Substitutions in a minibinder against a phage head-tail joining protein

The target was a phage head-tail joining protein from Paracoccaceae, or possibly one domain of it.

Target sequence: MAQTQGAPLSRGKELLIRDRLVTFERRAETGRNALNEPTFTWAEIGRSWGAVENLGAQEQVALQTEGMVAAVRVLVLDTPLARSVSLVDRIRVLGETWDLVGRGPHAVRRGIFAFTAARASPGVAP

The starting binder was a helical protein of 88 residues: DEEDEEEIEELLEIFMKFVENQLKLIEKLEKNGENVKELLEQLKEEIKVYFKEVFEEFEDSSEEDKKKIPQARQKAFQLWFKVYEKIR

Modelled complex:
Amino acid sequence: MAQTQGAPLSRGKELLIRDRLVTFERRAETGRNALNEPTFTWAEIGRSWGAVENLGAQEQVALQTEGMVAAVRVLVLDTPLARSVSLVDRIRVLGETWDLVGRGPHAVRRGIFAFTAARASPGVAP
Amino acid sequence: DEEDEEEIEELLEIFMKFVENQLKLIEKLEKNGENVKELLEQLKEEIKVYFKEVFEEFEDSSEEDKKKIPQARQKAFQLWFKVYEKIR
């Protein structure tokens, strides 16, 4: 799993380098079918530069127990776009499409917004 | 702190390399007909955030350390020129 490399400062602060292209997608209603049910397509709502970090060991174990094959933390600048992304949206990064299982301002890094992104194992029932 | 100038130069070189890679990706997207204006604006913001963090880290530095800041700013201007060429 790819991880963005940090650059340490002499005061122990680590600079976060956001070197990956992150694409946010949202279901857009395209109409209704013959049963009057909404139909959707995934549409890009924006892009951001982002950093990808591994999750901690405890969090990875919990997600593997839930049937997830991969999970990462995705860090972007805290912008109106990032804040508009909800857990029903999805992201593309590292050549994959990820579901969102968490979001919010970063607890420590000021001006950073964080997503927890995961992919389910093939063949795991919902 | 006498090691601060070397650290600043190393941080800027690492960041400059990543920004150059991001600009190459933007060029690839442009060749494919994609709109890259928002990505370029966000890259400008990334550079501003990065430089603010680097230079704020040394804001309370000694007068000797403050003399090292102009060299880091020269490298920052080189990075800005690359971004401005792409946006303009």

The site ran along the target's strands and loops from A7 to L21, continued across E44 to W49, and included L77 and L81. It mixed hydrophobic side chains with arginines and accessible backbone. All structures and binding effects here are model predictions, so experiments might show something different. Each variant was compared with the parent sequence, meaning the best design up to that point.

1. After Q22->P, predicted affinity was about level with the parent sequence. In helix 1, Q22 had hydrogen bonded to the backbone of target R18 and packed against target D19 and W49. Proline cannot donate that bond, but the variant could not be placed reliably, leaving the tie unexplained. Q22 stayed.

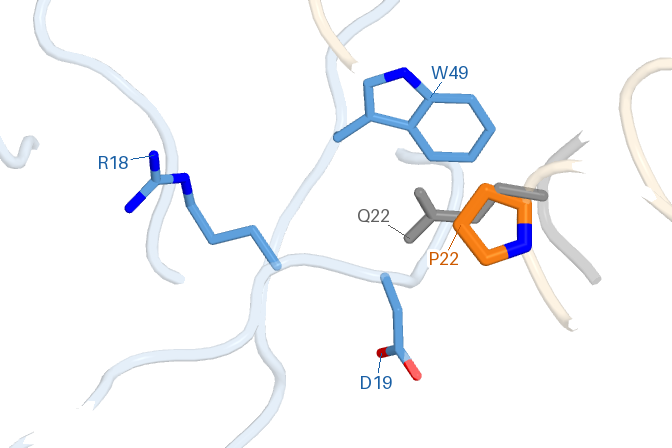
Q22->P beside target R18, D19 and W49, with the old side chain gray, the new one orange and target residues blue. Throughout, dashed lines are the polar contacts of just the one model drawn; only those that persist from model to model count as bonds in the text.

2. With E53->A, the modelled hold on the target loosened. E53, in helix 2, had rested against target L15. Alanine may have been too short to cover that leucine, though the variant had no dependable pose to check. It was dropped.

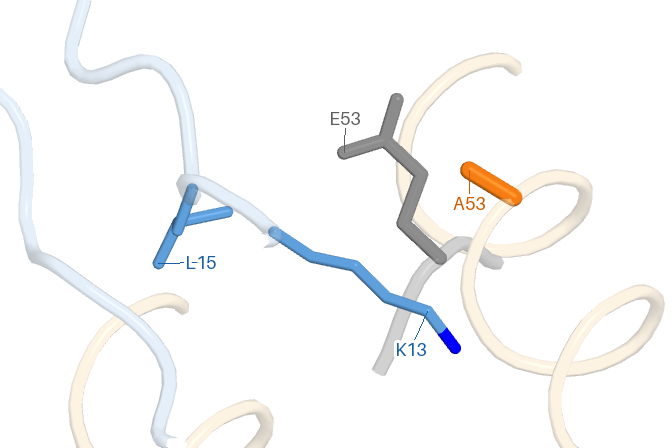
E53->A with target K13 and L15.

3. The prediction for E34->D was essentially no change. Both acids formed a salt bridge from this binder loop to target R47, suggesting that the pairing tolerated a shorter side chain. E34 was retained.

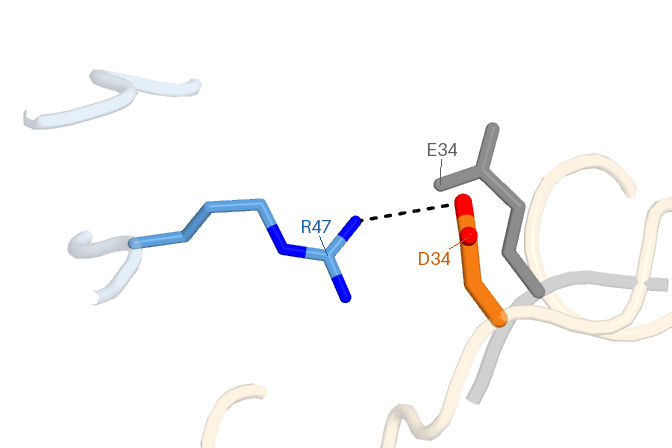
E34->D with target R47.

4. L29->Q + E38->Y + E53->Q seemed to hurt predicted binding and was discarded. Binder L29 had only grazed target L21 and R47, binder E38 had grazed target L81, and binder E53 had packed on target L15. With an uncertain binding mode and simultaneous substitutions, no single cause could be identified.

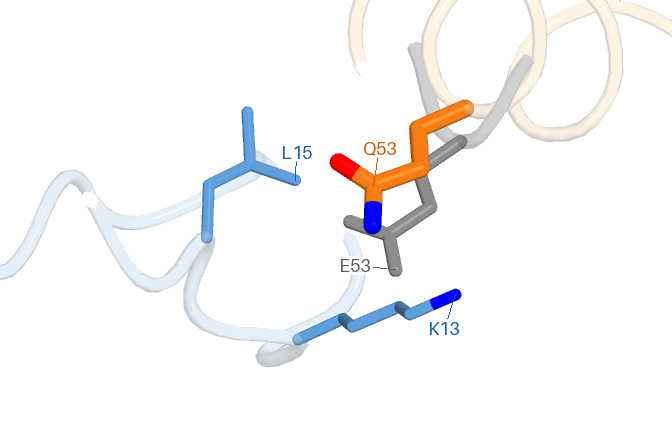
E53->Q near target K13 and L15, with the variant laid onto the earlier design's pose.

5. With Q42->K, the binder was predicted to hold the target less firmly. Q42, in helix 2, had hydrogen bonded to target S48 and the backbone of target R47. Lysine's positive charge may have suited this arginine-bearing surface poorly, but no trustworthy pose emerged. It was rejected.

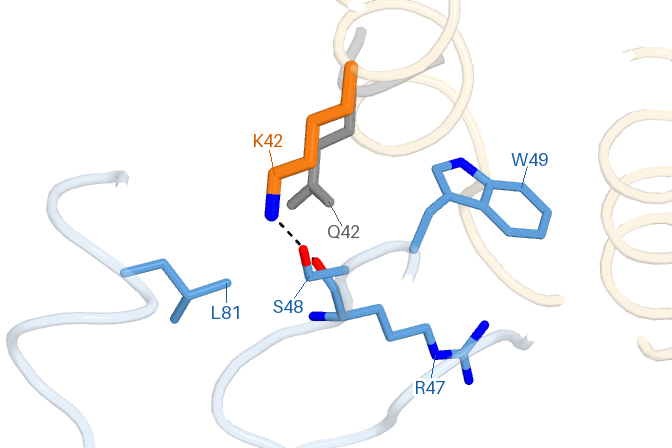
Q42->K with target R47, S48, W49 and L81.

6. For E46->N, computed affinity rose, and this variant became the parent sequence. E46, in helix 2, had packed against target R18, W49 and L77 and formed a salt bridge with that arginine. Asparagine hydrogen bonded to it instead. A smaller, neutral group may have been easier to bury beside the hydrophobic residues. Binder L39 also gained packing on target S48, while binder F15 lost target I17 and binder Q42 lost its bond to the target R47 backbone.

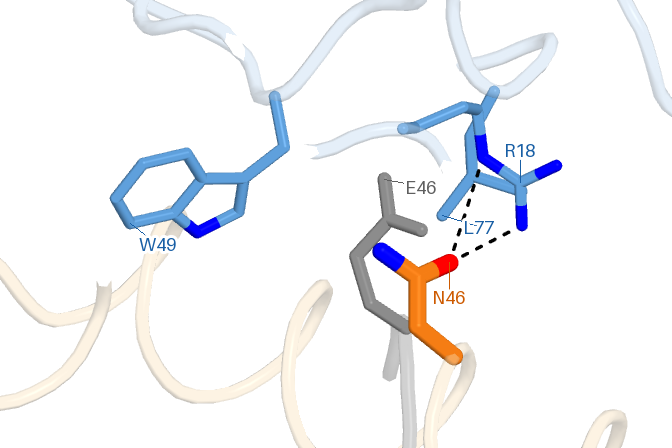
E46->N with target R18, W49 and L77.

7. After Q42->D, the binder showed a large predicted gain in affinity, and the substitution was carried forward. Aspartate preserved the hydrogen bonds to target S48 and the target W49 backbone, and packed against that tryptophan in place of target L77. Binder N46 and V49 now packed on that leucine. A short, negative side chain probably allowed a closer fit on this positive surface, consistent with the predicted loss for lysine.

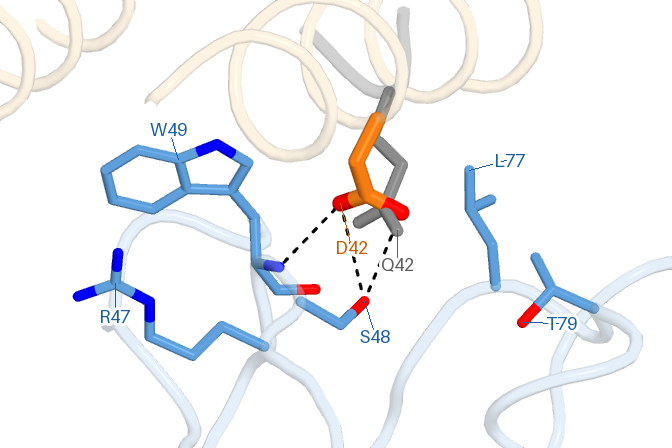
Q42->D with target R47, S48, W49, L77 and T79.

8. With E7->Q + F18->L + N46->A, the modelled hold loosened sharply, so none was kept. Binder Q7 lost the hydrogen bond to target S10, while binder L18 still packed on target I17 and D19. Binder A46 gave up both the bond to target R18 and the packing on target L77. Binder D42 picked up a salt bridge to target R18, but lost packing on target S48. The missing hydrogen bonds were plausible causes, though neither was isolated.

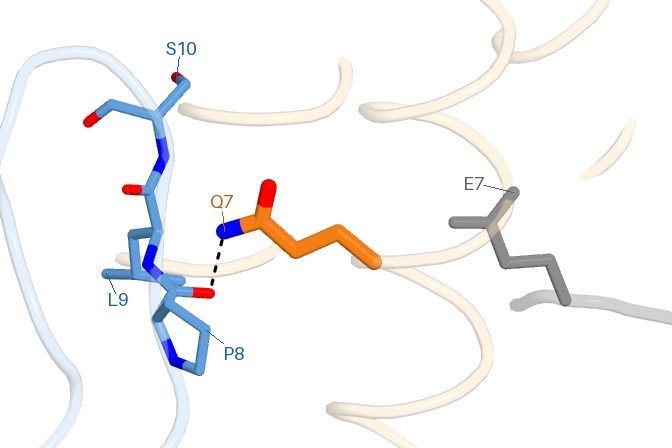
E7->Q near target P8, L9 and S10, with the old binder laid onto the new pose.

9. The prediction for Q22->P, now on the newer parent sequence, was a loss. Proline still packed on target D19 and W49 but lacked the bond to the target R18 backbone. The binder shifted, and its E7 lost a hydrogen bond to target S10. Given the earlier tie, the cost of proline apparently depended on the rest of the interface. Q22 stayed again.

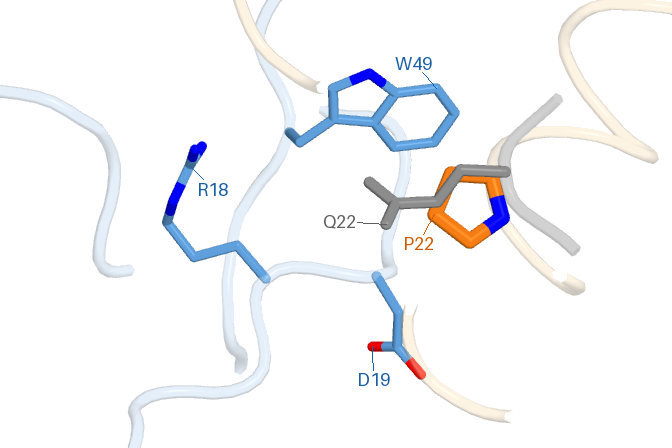
Q22->P with target R18, D19 and W49.

10. F15->L seemed to help predicted binding and joined the parent sequence. The phenylalanine in helix 1 no longer had a consistent partner, whereas leucine packed against target L15. The smaller hydrophobic side chain probably fitted this patch better. Binder E38 also settled against target G46, although this brought it near the like charge of target E44.

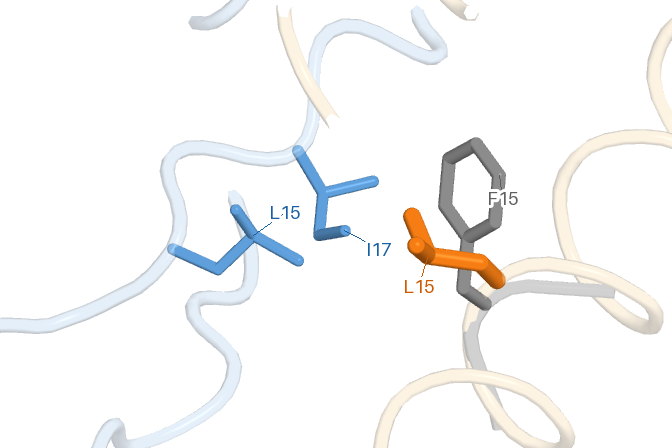
F15->L with target L15 and I17.

11. With E7->R, the binder held the target about as firmly in the model. E7, early in helix 1, had hydrogen bonded to the side chain and backbone of target S10. Arginine bonded to the backbone of target P8 instead, while binder E57 took up the target S10 backbone, possibly compensating. E7 was retained.

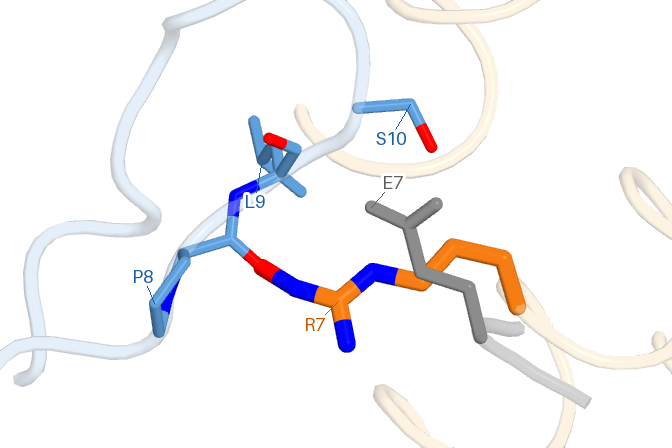
E7->R with target P8, L9 and S10.

12. For E13->A + N35->K + D65->L, predicted affinity rose, and all three were carried forward. Binder positions 13 (helix 1) and 65 (helix 3) had no stable target contact before or after, and loop position 35 lost a faint touch on target R47. A salt bridge from binder E56 to target R110 also disappeared. The contacts did not explain the gain.

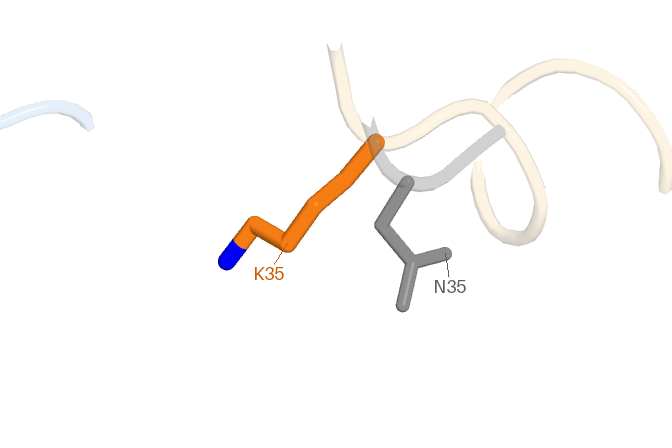
N35->K, with no target residue close enough to be drawn.

13. After I14->F, computed affinity roughly matched the parent sequence. In helix 1, isoleucine had just brushed target A7, while phenylalanine packed on target A7 and I17. However, binder E7 and Q22 lost their bonds to the backbones of target S10 and R18, respectively, perhaps cancelling the benefit. I14 stayed.

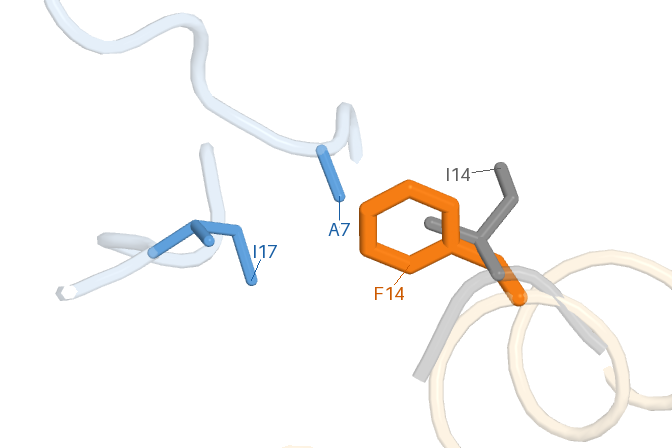
I14->F with target A7 and I17.

14. With D4->W + E34->Q + D60->Q, the predicted hold loosened, and the variant was dropped. Binder positions 4 and 60 made only glancing contacts either way. Binder Q34 reduced the salt bridge with target R47 to a hydrogen bond. Binder E7 and E57 also lost backbone hydrogen bonds at target S10 and R11, respectively, although the latter glutamate gained a salt bridge to target K13. Any of these losses could have contributed.

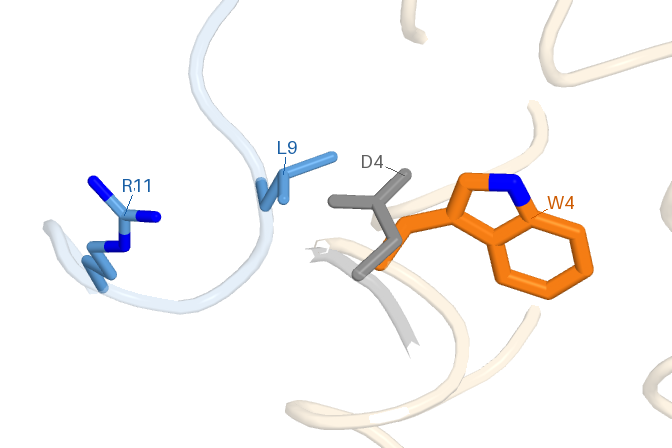
D4->W with target L9 and R11.

15. The prediction for N21->R was little or no change. Neither side chain at this helix 1 position engaged the target consistently, which probably explained the tie. It was not adopted.

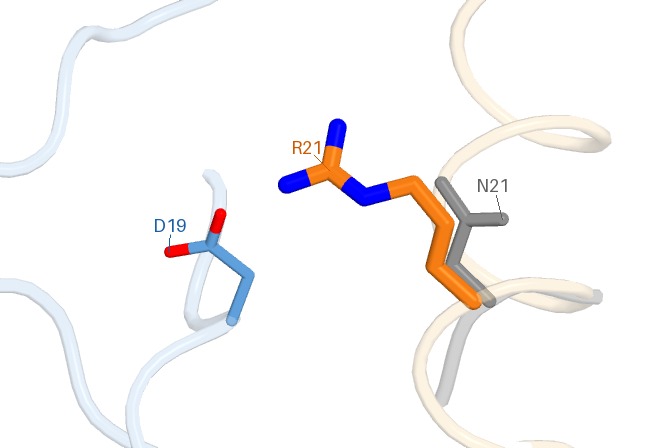
N21->R with target D19.

16. Q22->Y + N46->W + D60->E seemed to hurt predicted binding badly and was rejected. Binder Q22 and N46 had both hydrogen bonded to target R18, while binder D60 had scarcely reached target R11. Bulky rings may have crowded the area around target R18 and W49, but the pose was too uncertain to confirm that.

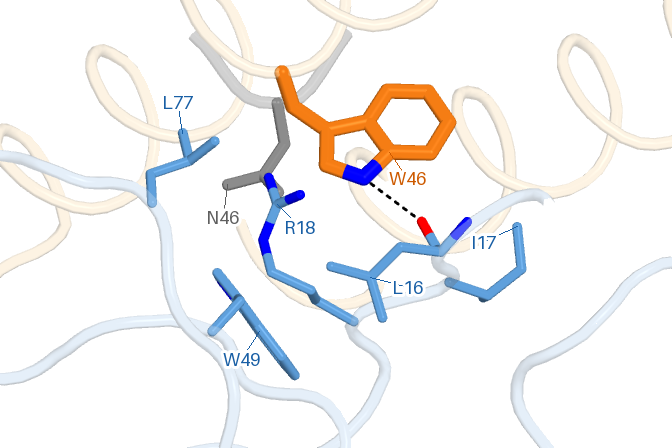
N46->W with target L16, I17, R18, W49 and L77.

17. With L11->F + L25->Y + E45->N, the binder was predicted to hold the target less firmly, and the parent sequence stood. Binder F11 packed on target L15 instead of target A7 and L9. Binder Y25 kept target W49 and added target L21, while binder position 45 remained marginal to target L77. Binder E7 lost its bond to the target S10 backbone. The larger rings may have disturbed the seating of helix 1, though the substitutions were not separated.

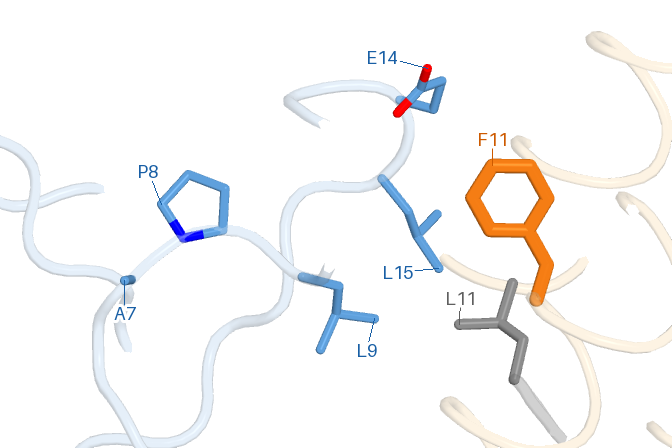
L11->F with target A7, P8, L9, E14 and L15.

The best design overall was variant 12, carrying E13->A + F15->L + N35->K + Q42->D + E46->N + D65->L. It was predicted to bind far better than the starting binder, with a confidently modelled interface.

Final sequence: DEEDEEEIEELLAILMKFVENQLKLIEKLEKNGEKVKELLEDLKENIKVYFKEVFEEFEDSSEELKKKIPQARQKAFQLWFKVYEKIR

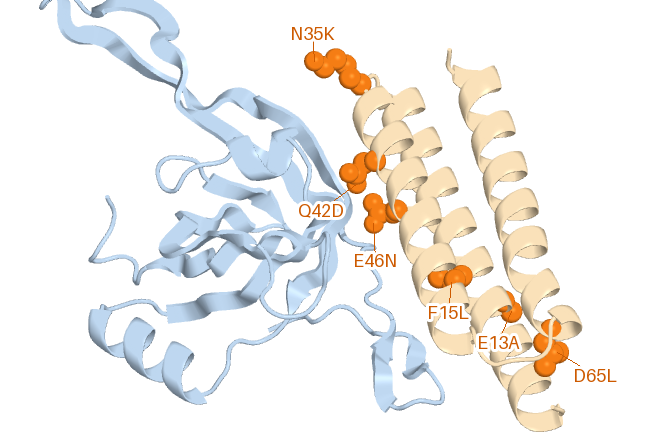
The final complex, with the target pale blue, the binder pale orange and side chains that differ from the start as orange spheres.

For this target, the predictions favored short polar side chains on helix 2: aspartate at binder position 42 against target S48 and W49, and asparagine at 46 between target R18 and L77. They also favored leucine over phenylalanine at binder position 15, facing target L15. Around these, binder L25, I26 and L39 covered target W49, while binder L11, F18, V49, Y50, E53 and V54 supplied further packing, although most were never tested alone. Binder E7, Q22 and E57 hydrogen bonded to target backbone, and either acid at binder position 34 paired with target R47.

The predictions argued against lysine at binder position 42, alanine at 53 and, in the improved interface, proline at 22. Extra aromatic bulk never gave a predicted gain, though it was mostly tried in combinations. Overall, they favored compact side chains that added packing while preserving hydrogen bonds to the target's backbone.